# Side-chain swaps in an antibody Fv against a bacterial cytidyltransferase

The target was a bacterial cytidyltransferase, possibly a single domain of it, and the binder was an antibody Fv with heavy and light chains. All structures and binding effects here were computed, not measured.

Target sequence: MFNINQPTVQMMGRYQPWHGGHRELFKQAMKRTGQIAIFVRNMPVNNDNPLKFEEVAEIITEDLTKHNFTIDKDYVIMQVPNIVDITYGRDVGYSITLERLPDEIENISATAIRELWKKEKLKMS

Starting design: VH: QVQLQQSGAELARPGASVKLSCKASGYISTLTATQWLKQRPGQGLEWIGAIFPGSGSTKFTQKFKDKATLTADKSSTTAYMQLSSLASEDSAVYYCARINLRTGALEYWGQGTTLTVSS VL: QAVVTQESALTTSPGETVTLTCRSSTGAVTDGYYVNWVQEKPDHLFTGLIGGSGKRVPGVPARFSGSLIGDKAALIITGAQTEDEAIYFCALRLLFIYVFGGGTKLTVL

A model of the two together, with the target as the first chain:
Amino acid sequence: MFNINQPTVQMMGRYQPWHGGHRELFKQAMKRTGQIAIFVRNMPVNNDNPLKFEEVAEIITEDLTKHNFTIDKDYVIMQVPNIVDITYGRDVGYSITLERLPDEIENISATAIRELWKKEKLKMS
Amino acid sequence: QVQLQQSGAELARPGASVKLSCKASGYISTLTATQWLKQRPGQGLEWIGAIFPGSGSTKFTQKFKDKATLTADKSSTTAYMQLSSLASEDSAVYYCARINLRTGALEYWGQGTTLTVSS
Amino acid sequence: QAVVTQESALTTSPGETVTLTCRSSTGAVTDGYYVNWVQEKPDHLFTGLIGGSGKRVPGVPARFSGSLIGDKAALIITGAQTEDEAIYFCALRLLFIYVFGGGTKLTVL
């Protein structure tokens, strides 16, 4: 089970929507700690943020379950404020890691996915 | 042990409204929505829409967006579907269902509520 | 508007492997679709079998599995049994809605 006392990687984003790029970052982070806290930044619903928190969480959970990760065991999902800055002092006990992924994965775009959704909605109407 | 208990059969006249309920017993995550489905005699299942119990957020197919209203009691495990402007084509069995997050499956089903609309 | 198509009826025998398919009018069913399989037995008894993750619901017999075959989703029953006689629905989740197929009546003789 997810253990609040064990080392954990934090991932934070809007996830509008979660996609394969985020999943690959998740996989890399899993190698470091074996558990992840996914923080979903709370955003007002608009054209750039069409999903509510529960919809974001549903997509994340279904995608990660499909790839053999279990909610409340391998990761947790938390709704957080619209965090825009991370302030830290000297001698913190954590690191901030930039992951680099292969180009075809880094080219995955939430904006492109949302544009496809707009097109698909028009076809369905 | 999650169970969904739906309200009893309804008989209504054309033009009226009815409100159906779906109560969950046992633990079920608030991250999952209550799904609502319609089955007319001799036909398959038709998805109406869904409601997330925590936020009250809803989704519908175009066909049902003006026919159905979904609500949920935040302090209870009960979801409601109101059907308005009833017509004979609304006569059906209506089901609620919920997903198990660990599988993404529609694992939990209510027993169904039969609605009969007759003049 | 999306339409999900299933075989209307299939017949098999105990011990045989049978494959039920699920096709979308909007294109190939790929890994990006969240496919659900649901069993209906007499008196409107609905049971979820396979979820969007591809995992079986706990308690569902191991003879049931979900997969993608070509451009369709498939429910495979390896070694069908007489109690598997039922109607099987697939449901595709497209964006934020489910679209159900018409159901396949499976007969086991």

Residues are numbered sequentially along each chain, without an antibody numbering scheme. Binder residues are marked heavy or light; the others belong to the target.

The starting Fv sat along a glutamate-rich helical stretch from Phe53 to Lys66. Heavy Leu31 rested on Phe53 and Ala57, heavy Phe52 on Glu54 and Glu55, and heavy Leu101 on Thr61. Heavy Ser55, Ser57 and Arg102 hydrogen-bonded to Glu54, Lys52 and the Ile71 backbone, respectively.

Light Arg93 formed salt bridges with Glu58 and Glu62, while light Phe96 lay against Leu51, Glu55 and Ile59. Light Tyr34 touched Glu62, light CDR2 reached Thr65 and Lys66, and light Leu95 and Ile97 met the target's C-terminal end. This Fv was the first working design.

## 1. Light Phe96→Ile

The light Phe96→Ile variant's predicted grip on the target was looser than before. The CDR3 phenylalanine had covered Leu51, Glu55 and Ile59, and with isoleucine the complex could not be placed reliably. A smaller, branched side chain may cover this partly hydrophobic patch less well than a broad ring. The starting design stayed.

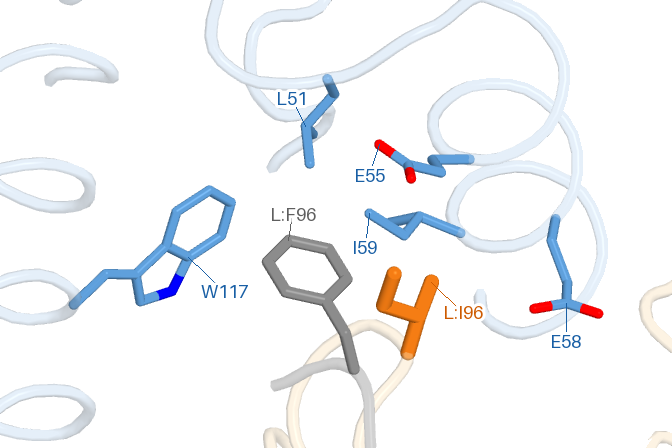
Light Phe96→Ile beside Leu51, Glu55, Glu58, Ile59 and Trp117, with the old side chain gray, the new one orange and target residues blue. Dashes in these pictures mark polar contacts in a single prediction; the text goes by what most predictions agree on, which may be fewer bonds.

## 2. Heavy Ser57→Asp + light Asp31→Gln + light Arg93→Asn

This variant's modelled engagement with the target faded sharply, and no dependable binding position emerged. Heavy Ser57 had hydrogen-bonded to Lys52, light Asp31 had grazed Lys66, and light Arg93 had paired with Glu58 and Glu62. Removing a positive charge from those glutamates was a plausible cost, though the three effects could not be separated. None was kept.

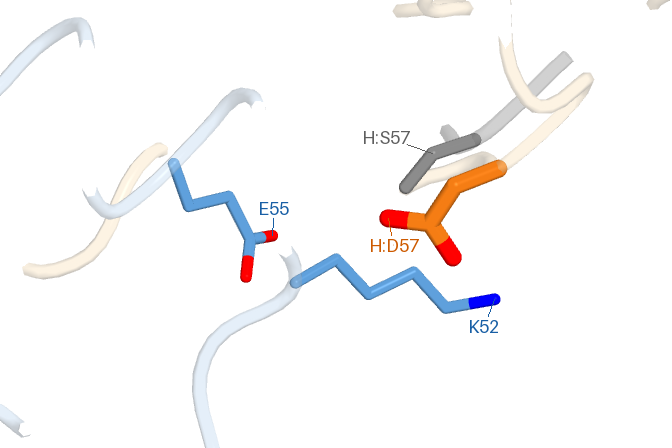
Heavy Ser57→Asp with Lys52 and Glu55.

## 3. Light Asp31→Met

In the calculation, light Asp31→Met appeared neutral for binding. The CDR1 aspartate had only brushed Lys66, and methionine did the same. Such a marginal contact probably left little to lose by removing the charge. Aspartate stayed.

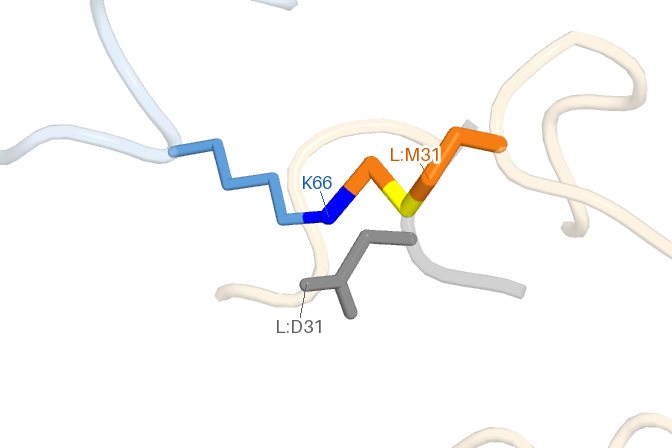
Light Asp31→Met near Lys66.

## 4. Light Gly52→Asp

Computed for light Gly52→Asp: much weaker binding to the target. This CDR2 glycine had made no lasting contact, and the variant's placement was uncertain, so contacts offered no explanation. Aspartate might have crowded the loop, strained a backbone shape suited to glycine, or repelled nearby Glu62. Glycine was retained.

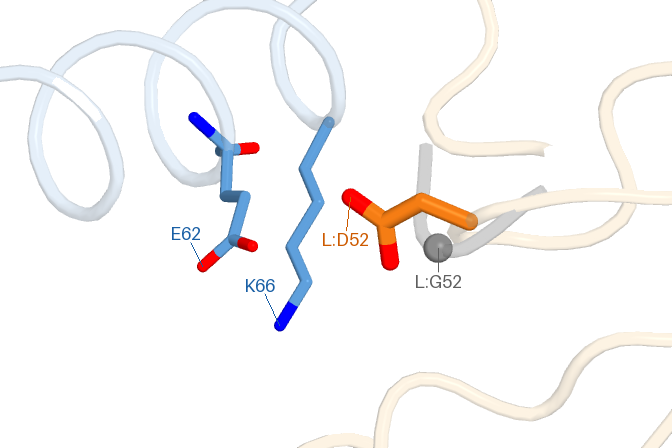
Light Gly52→Asp with Glu62 and Lys66.

## 5. Heavy Gly104→Ile

Tried heavy Gly104→Ile; binding to the target rose, per the model. Glycine in heavy CDR3 had scarcely reached Glu62, whereas isoleucine settled against Glu62 and Thr65. Heavy Arg102 also gained contact with Thr70.

Even polar residues offer nonpolar surface, such as glutamate's methylenes and threonine's methyl group. Isoleucine probably filled empty space against these. This variant became the working design.

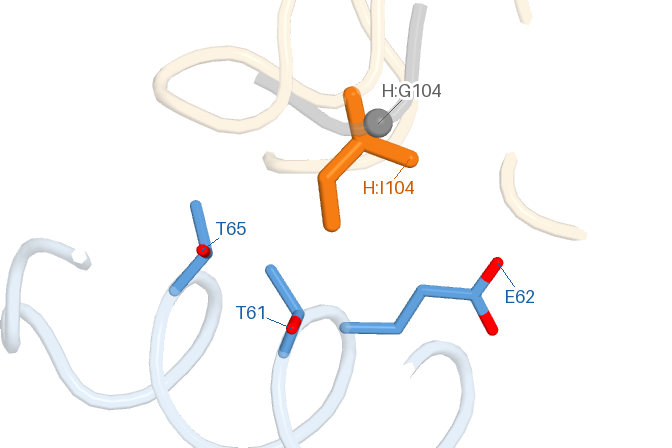
Heavy Gly104→Ile against Thr61, Glu62 and Thr65.

## 6. Light Gly32→Asp

The light Gly32→Asp variant's predicted grip was about as tight as before. The CDR1 glycine had skimmed Lys66, but aspartate found no stable partner despite its complementary charge. Heavy Arg102 also lost its hydrogen bond to the Ile71 backbone, with no clear cost overall. The swap was not taken forward.

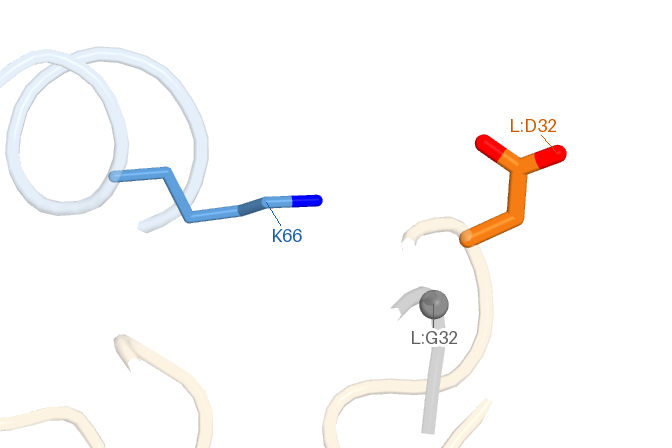
Light Gly32→Asp near Lys66.

## 7. Heavy Ile99→Arg

The heavy Ile99→Arg variant's engagement with the target was predicted to intensify. Isoleucine in heavy CDR3 had hardly met Glu58; arginine formed salt bridges with Glu58 and Glu62 and lay against the latter. These glutamates sit one helical turn apart, so a long, positive side chain can reach both, which probably explained the gain.

Heavy Phe52 picked up contact with Glu58. Light Arg93 stopped packing against that residue but kept its salt bridges, and heavy Arg102 lost its bond to the Ile71 backbone. The new working design carried heavy Arg99 and Ile104.

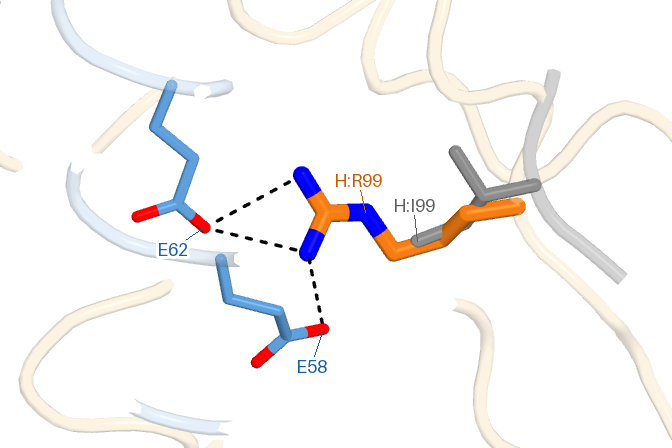
Heavy Ile99→Arg with Glu58 and Glu62.

## 8. Heavy Leu101→Val + light Arg93→Tyr + light Phe96→Leu

In the calculation, these swaps appeared to compromise binding severely. Heavy Val101 preserved leucine's contacts with Thr61 and Ile71. Light Tyr93 hydrogen-bonded to Glu58 and leaned on Glu62, but could not reproduce arginine's salt bridges. Light Leu96 kept Glu55, Glu58 and Ile59 while losing Leu51.

Light Asp31 exchanged the salt bridge it had by now formed with Lys66 for a backbone hydrogen bond, and new contacts appeared at Glu120 and Ser125. Lost charge pairing and reduced hydrophobic cover may both have contributed. The set was dropped.

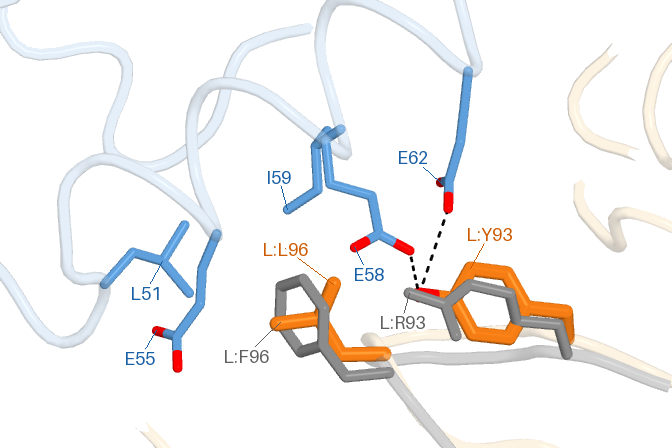
Light Phe96→Leu + light Arg93→Tyr among Leu51, Glu55, Glu58, Ile59 and Glu62.

## 9. Heavy Phe52→Ser + heavy Leu101→Ser + light Asp31→Trp

Computed for this combination: far weaker binding. Heavy Ser52 lost the ring's contacts with Glu54 and Glu58, and heavy Ser55 no longer bonded to Glu54. Heavy Ser101 only skimmed Thr61 and Ile71, where leucine had packed, along with Thr65. Light Trp31 gave up the Lys66 salt bridge for a glancing touch.

The small serines probably left gaps, but with three sites disturbed, no single swap could be blamed. The working design was unchanged.

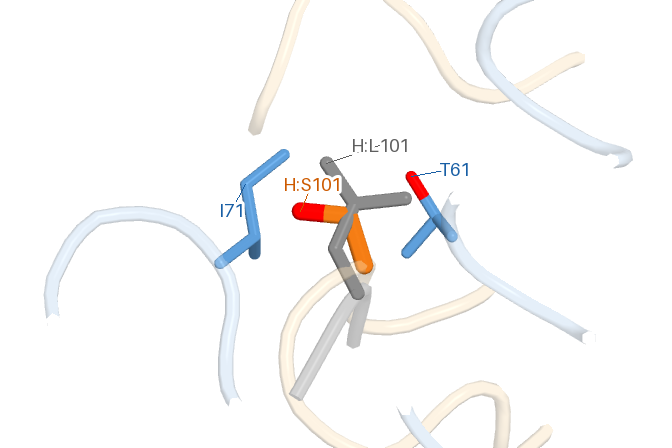
Heavy Leu101→Ser with Thr61 and Ile71.

## 10. Heavy Ile104→Gln + light Leu94→Asn + light Phe96→Arg

Tried these three swaps together; modelled binding dropped. Heavy Gln104 still met Glu62 and Thr65 but lost the Thr61 contact that isoleucine made in the working design. Light Asn94 lost leucine's contacts with Glu120 and Met124. Light Arg96 kept Leu51 and Ile59, lost Glu58 and formed a salt bridge with Glu55.

All three replaced hydrophobic side chains with polar ones, and the new charge pair apparently did not make up for the lost packing. None was adopted.

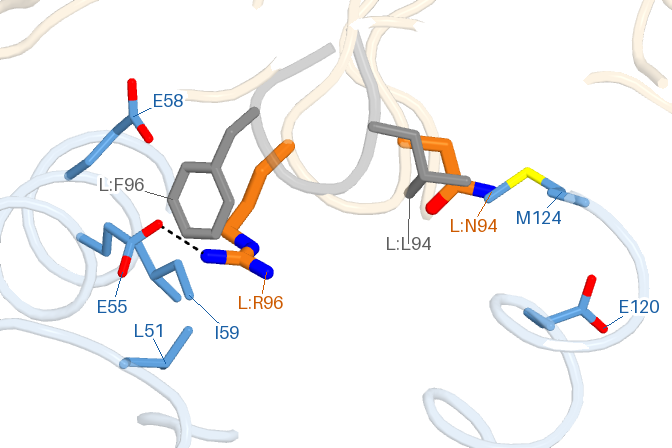
Light Phe96→Arg + light Leu94→Asn with Leu51, Glu55, Glu58, Ile59, Glu120 and Met124.

## 11. Light Arg93→Ile

The light Arg93→Ile variant's predicted grip was looser than the working design's. Arginine's salt bridges with Glu58 and Glu62 disappeared, and isoleucine made no sustained contact. Heavy Phe52 also lost Glu58, while light Asp31 gained a backbone hydrogen bond with Lys66.

Tested alone, this swap suggested that the glutamates favored a long, positive side chain here even with heavy Arg99 present. Light Arg93 stayed.

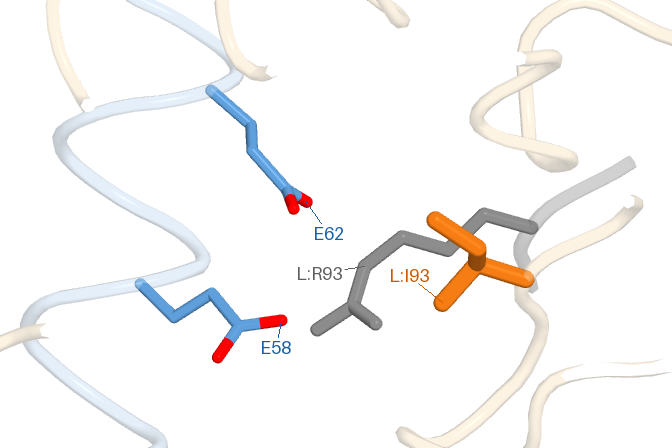
Light Arg93→Ile facing Glu58 and Glu62.

## 12. Heavy Thr32→Ser + light Gly32→Asp + light Gly54→Lys

This variant's computed engagement with the target intensified. Heavy position 32 and light position 54 had no persistent target contact before or after. Light Asp32 formed a salt bridge with Lys66, which glycine had not been holding. Elsewhere, heavy Lys59 gained contact with Glu55 and light Lys55 with Thr65, while heavy Leu101 lost Thr61 and light Ser53 lost Thr65.

The salt bridge may have helped, but light Gly32→Asp alone had been neutral in variant 6, before heavy Arg99 arrived. The gain could be assigned only to the set, and all three entered the working design.

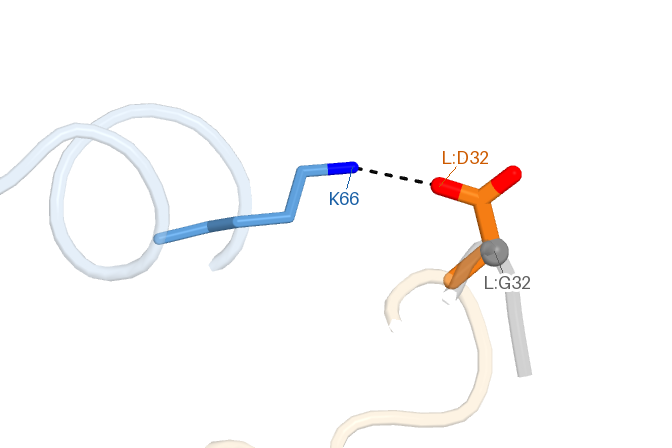
Light Gly32→Asp beside Lys66.

## 13. Light Tyr34→Leu

In the model, light Tyr34→Leu appeared to leave binding about the same. The CDR1 tyrosine had rested on Glu62 and Lys66; leucine kept only Glu62. The ring and its extra reach thus seemed dispensable in this setting. With no clear gain, tyrosine remained.

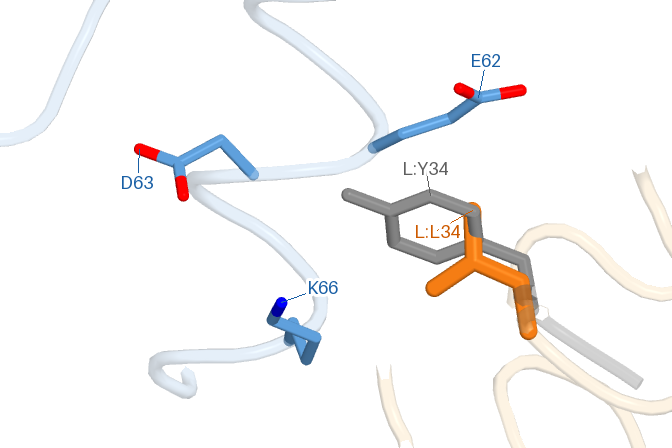
Light Tyr34→Leu with Glu62, Asp63 and Lys66.

## 14. Heavy Gly54→Leu + heavy Ser57→Lys + heavy Arg99→Phe

Computed for these swaps: greatly weakened binding, with no trustworthy arrangement of the complex. Heavy Gly54 had brushed Glu54, heavy Ser57 had bonded to Lys52, and heavy Arg99 had bridged Glu58 and Glu62.

Leucine might have crowded CDR2, lysine might have repelled Lys52, and phenylalanine could not supply arginine's charge. These explanations could not be told apart, and the variant was set aside.

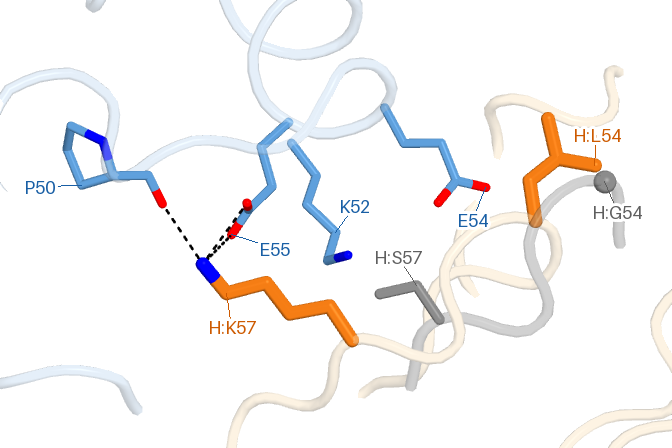
Heavy Ser57→Lys + heavy Gly54→Leu near Pro50, Lys52, Glu54 and Glu55.

## 15. Heavy Glu107→Gln

Tried heavy Glu107→Gln; binding held roughly steady, per the model. Neither side chain at this CDR3 position kept contact with the target. Removing a negative charge this far from the acidic helix seemed to matter little, and glutamate stayed.

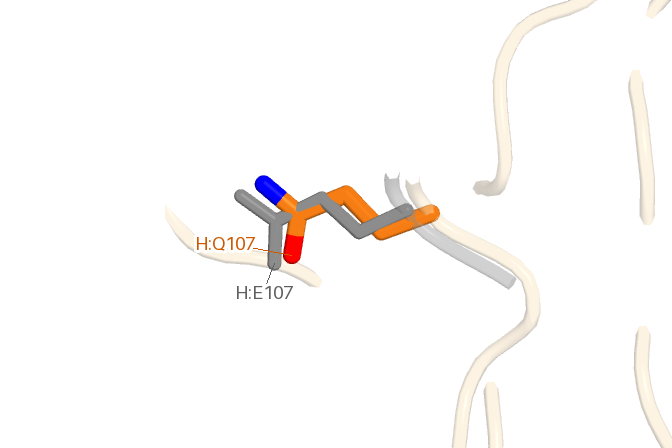
Heavy Glu107→Gln, with no target residue close enough to be drawn.

## 16. Heavy Phe52→Lys

The heavy Phe52→Lys variant's predicted grip was much looser than before. Phenylalanine had lain across Glu54 and Glu58; lysine still touched Glu54 and formed a salt bridge with Glu58. Around it, heavy Leu31 shifted from Phe53 to Glu54, heavy Lys59 lost its packing on Glu55, and heavy Leu101 left Ile71 while gaining a backbone hydrogen bond with Thr65. Heavy Ile104 newly reached Lys66.

The ring may have seated the heavy chain in a way a flexible lysine could not, and Glu58 already had arginine partners. Phenylalanine was kept.

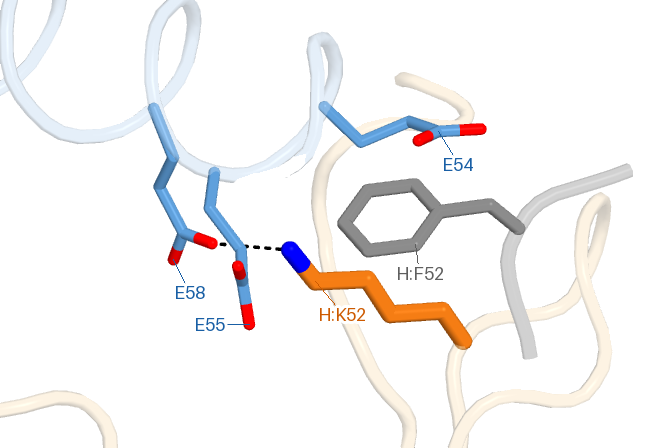
Heavy Phe52→Lys with Glu54, Glu55 and Glu58.

## The resulting design

Variant 12 was the best overall, carrying heavy Thr32→Ser + heavy Ile99→Arg + heavy Gly104→Ile + light Gly32→Asp + light Gly54→Lys. It was predicted to bind far better than the starting Fv, although its modelled interface was only moderately certain.

Final design: VH: QVQLQQSGAELARPGASVKLSCKASGYISTLSATQWLKQRPGQGLEWIGAIFPGSGSTKFTQKFKDKATLTADKSSTTAYMQLSSLASEDSAVYYCARRNLRTIALEYWGQGTTLTVSS VL: QAVVTQESALTTSPGETVTLTCRSSTGAVTDDYYVNWVQEKPDHLFTGLIGGSKKRVPGVPARFSGSLIGDKAALIITGAQTEDEAIYFCALRLLFIYVFGGGTKLTVL

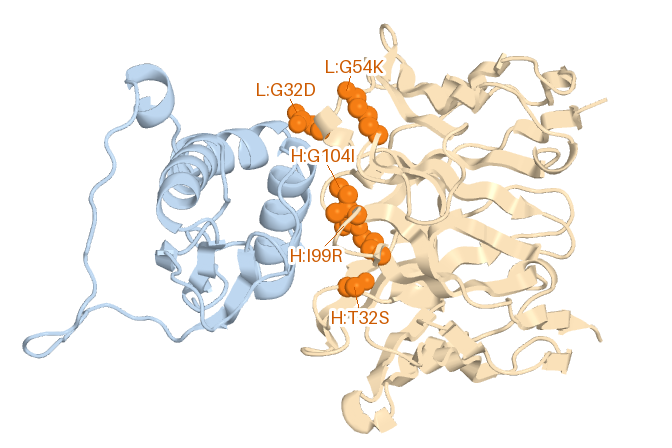
The whole final complex, with the target pale blue, the binder pale orange and side chains that differ from the start as orange spheres.

## What this target wants from a binder

The predictions favored long, positive side chains at Glu58 and Glu62, supplied by heavy Arg99 and light Arg93. Around them they favored nonpolar bulk: heavy Ile104 against Glu62 and Thr65, heavy Phe52 across Glu54 and Glu58, and light Phe96 over Leu51, Glu55, Glu58 and Ile59.

At the edges, the best model placed light Asp31 and Asp32 at Lys66, heavy Ser55 and Ser57 at Glu54 and Lys52, and heavy Leu101 on Ile71. Their individual worth was less certain. Light positions 31 and 34 and heavy position 107 each tolerated a single swap.

The predictions argued against removing either central arginine, replacing either phenylalanine, or putting aspartate at light position 52. Even on this acidic surface, trading an aromatic ring for another salt bridge was not favored.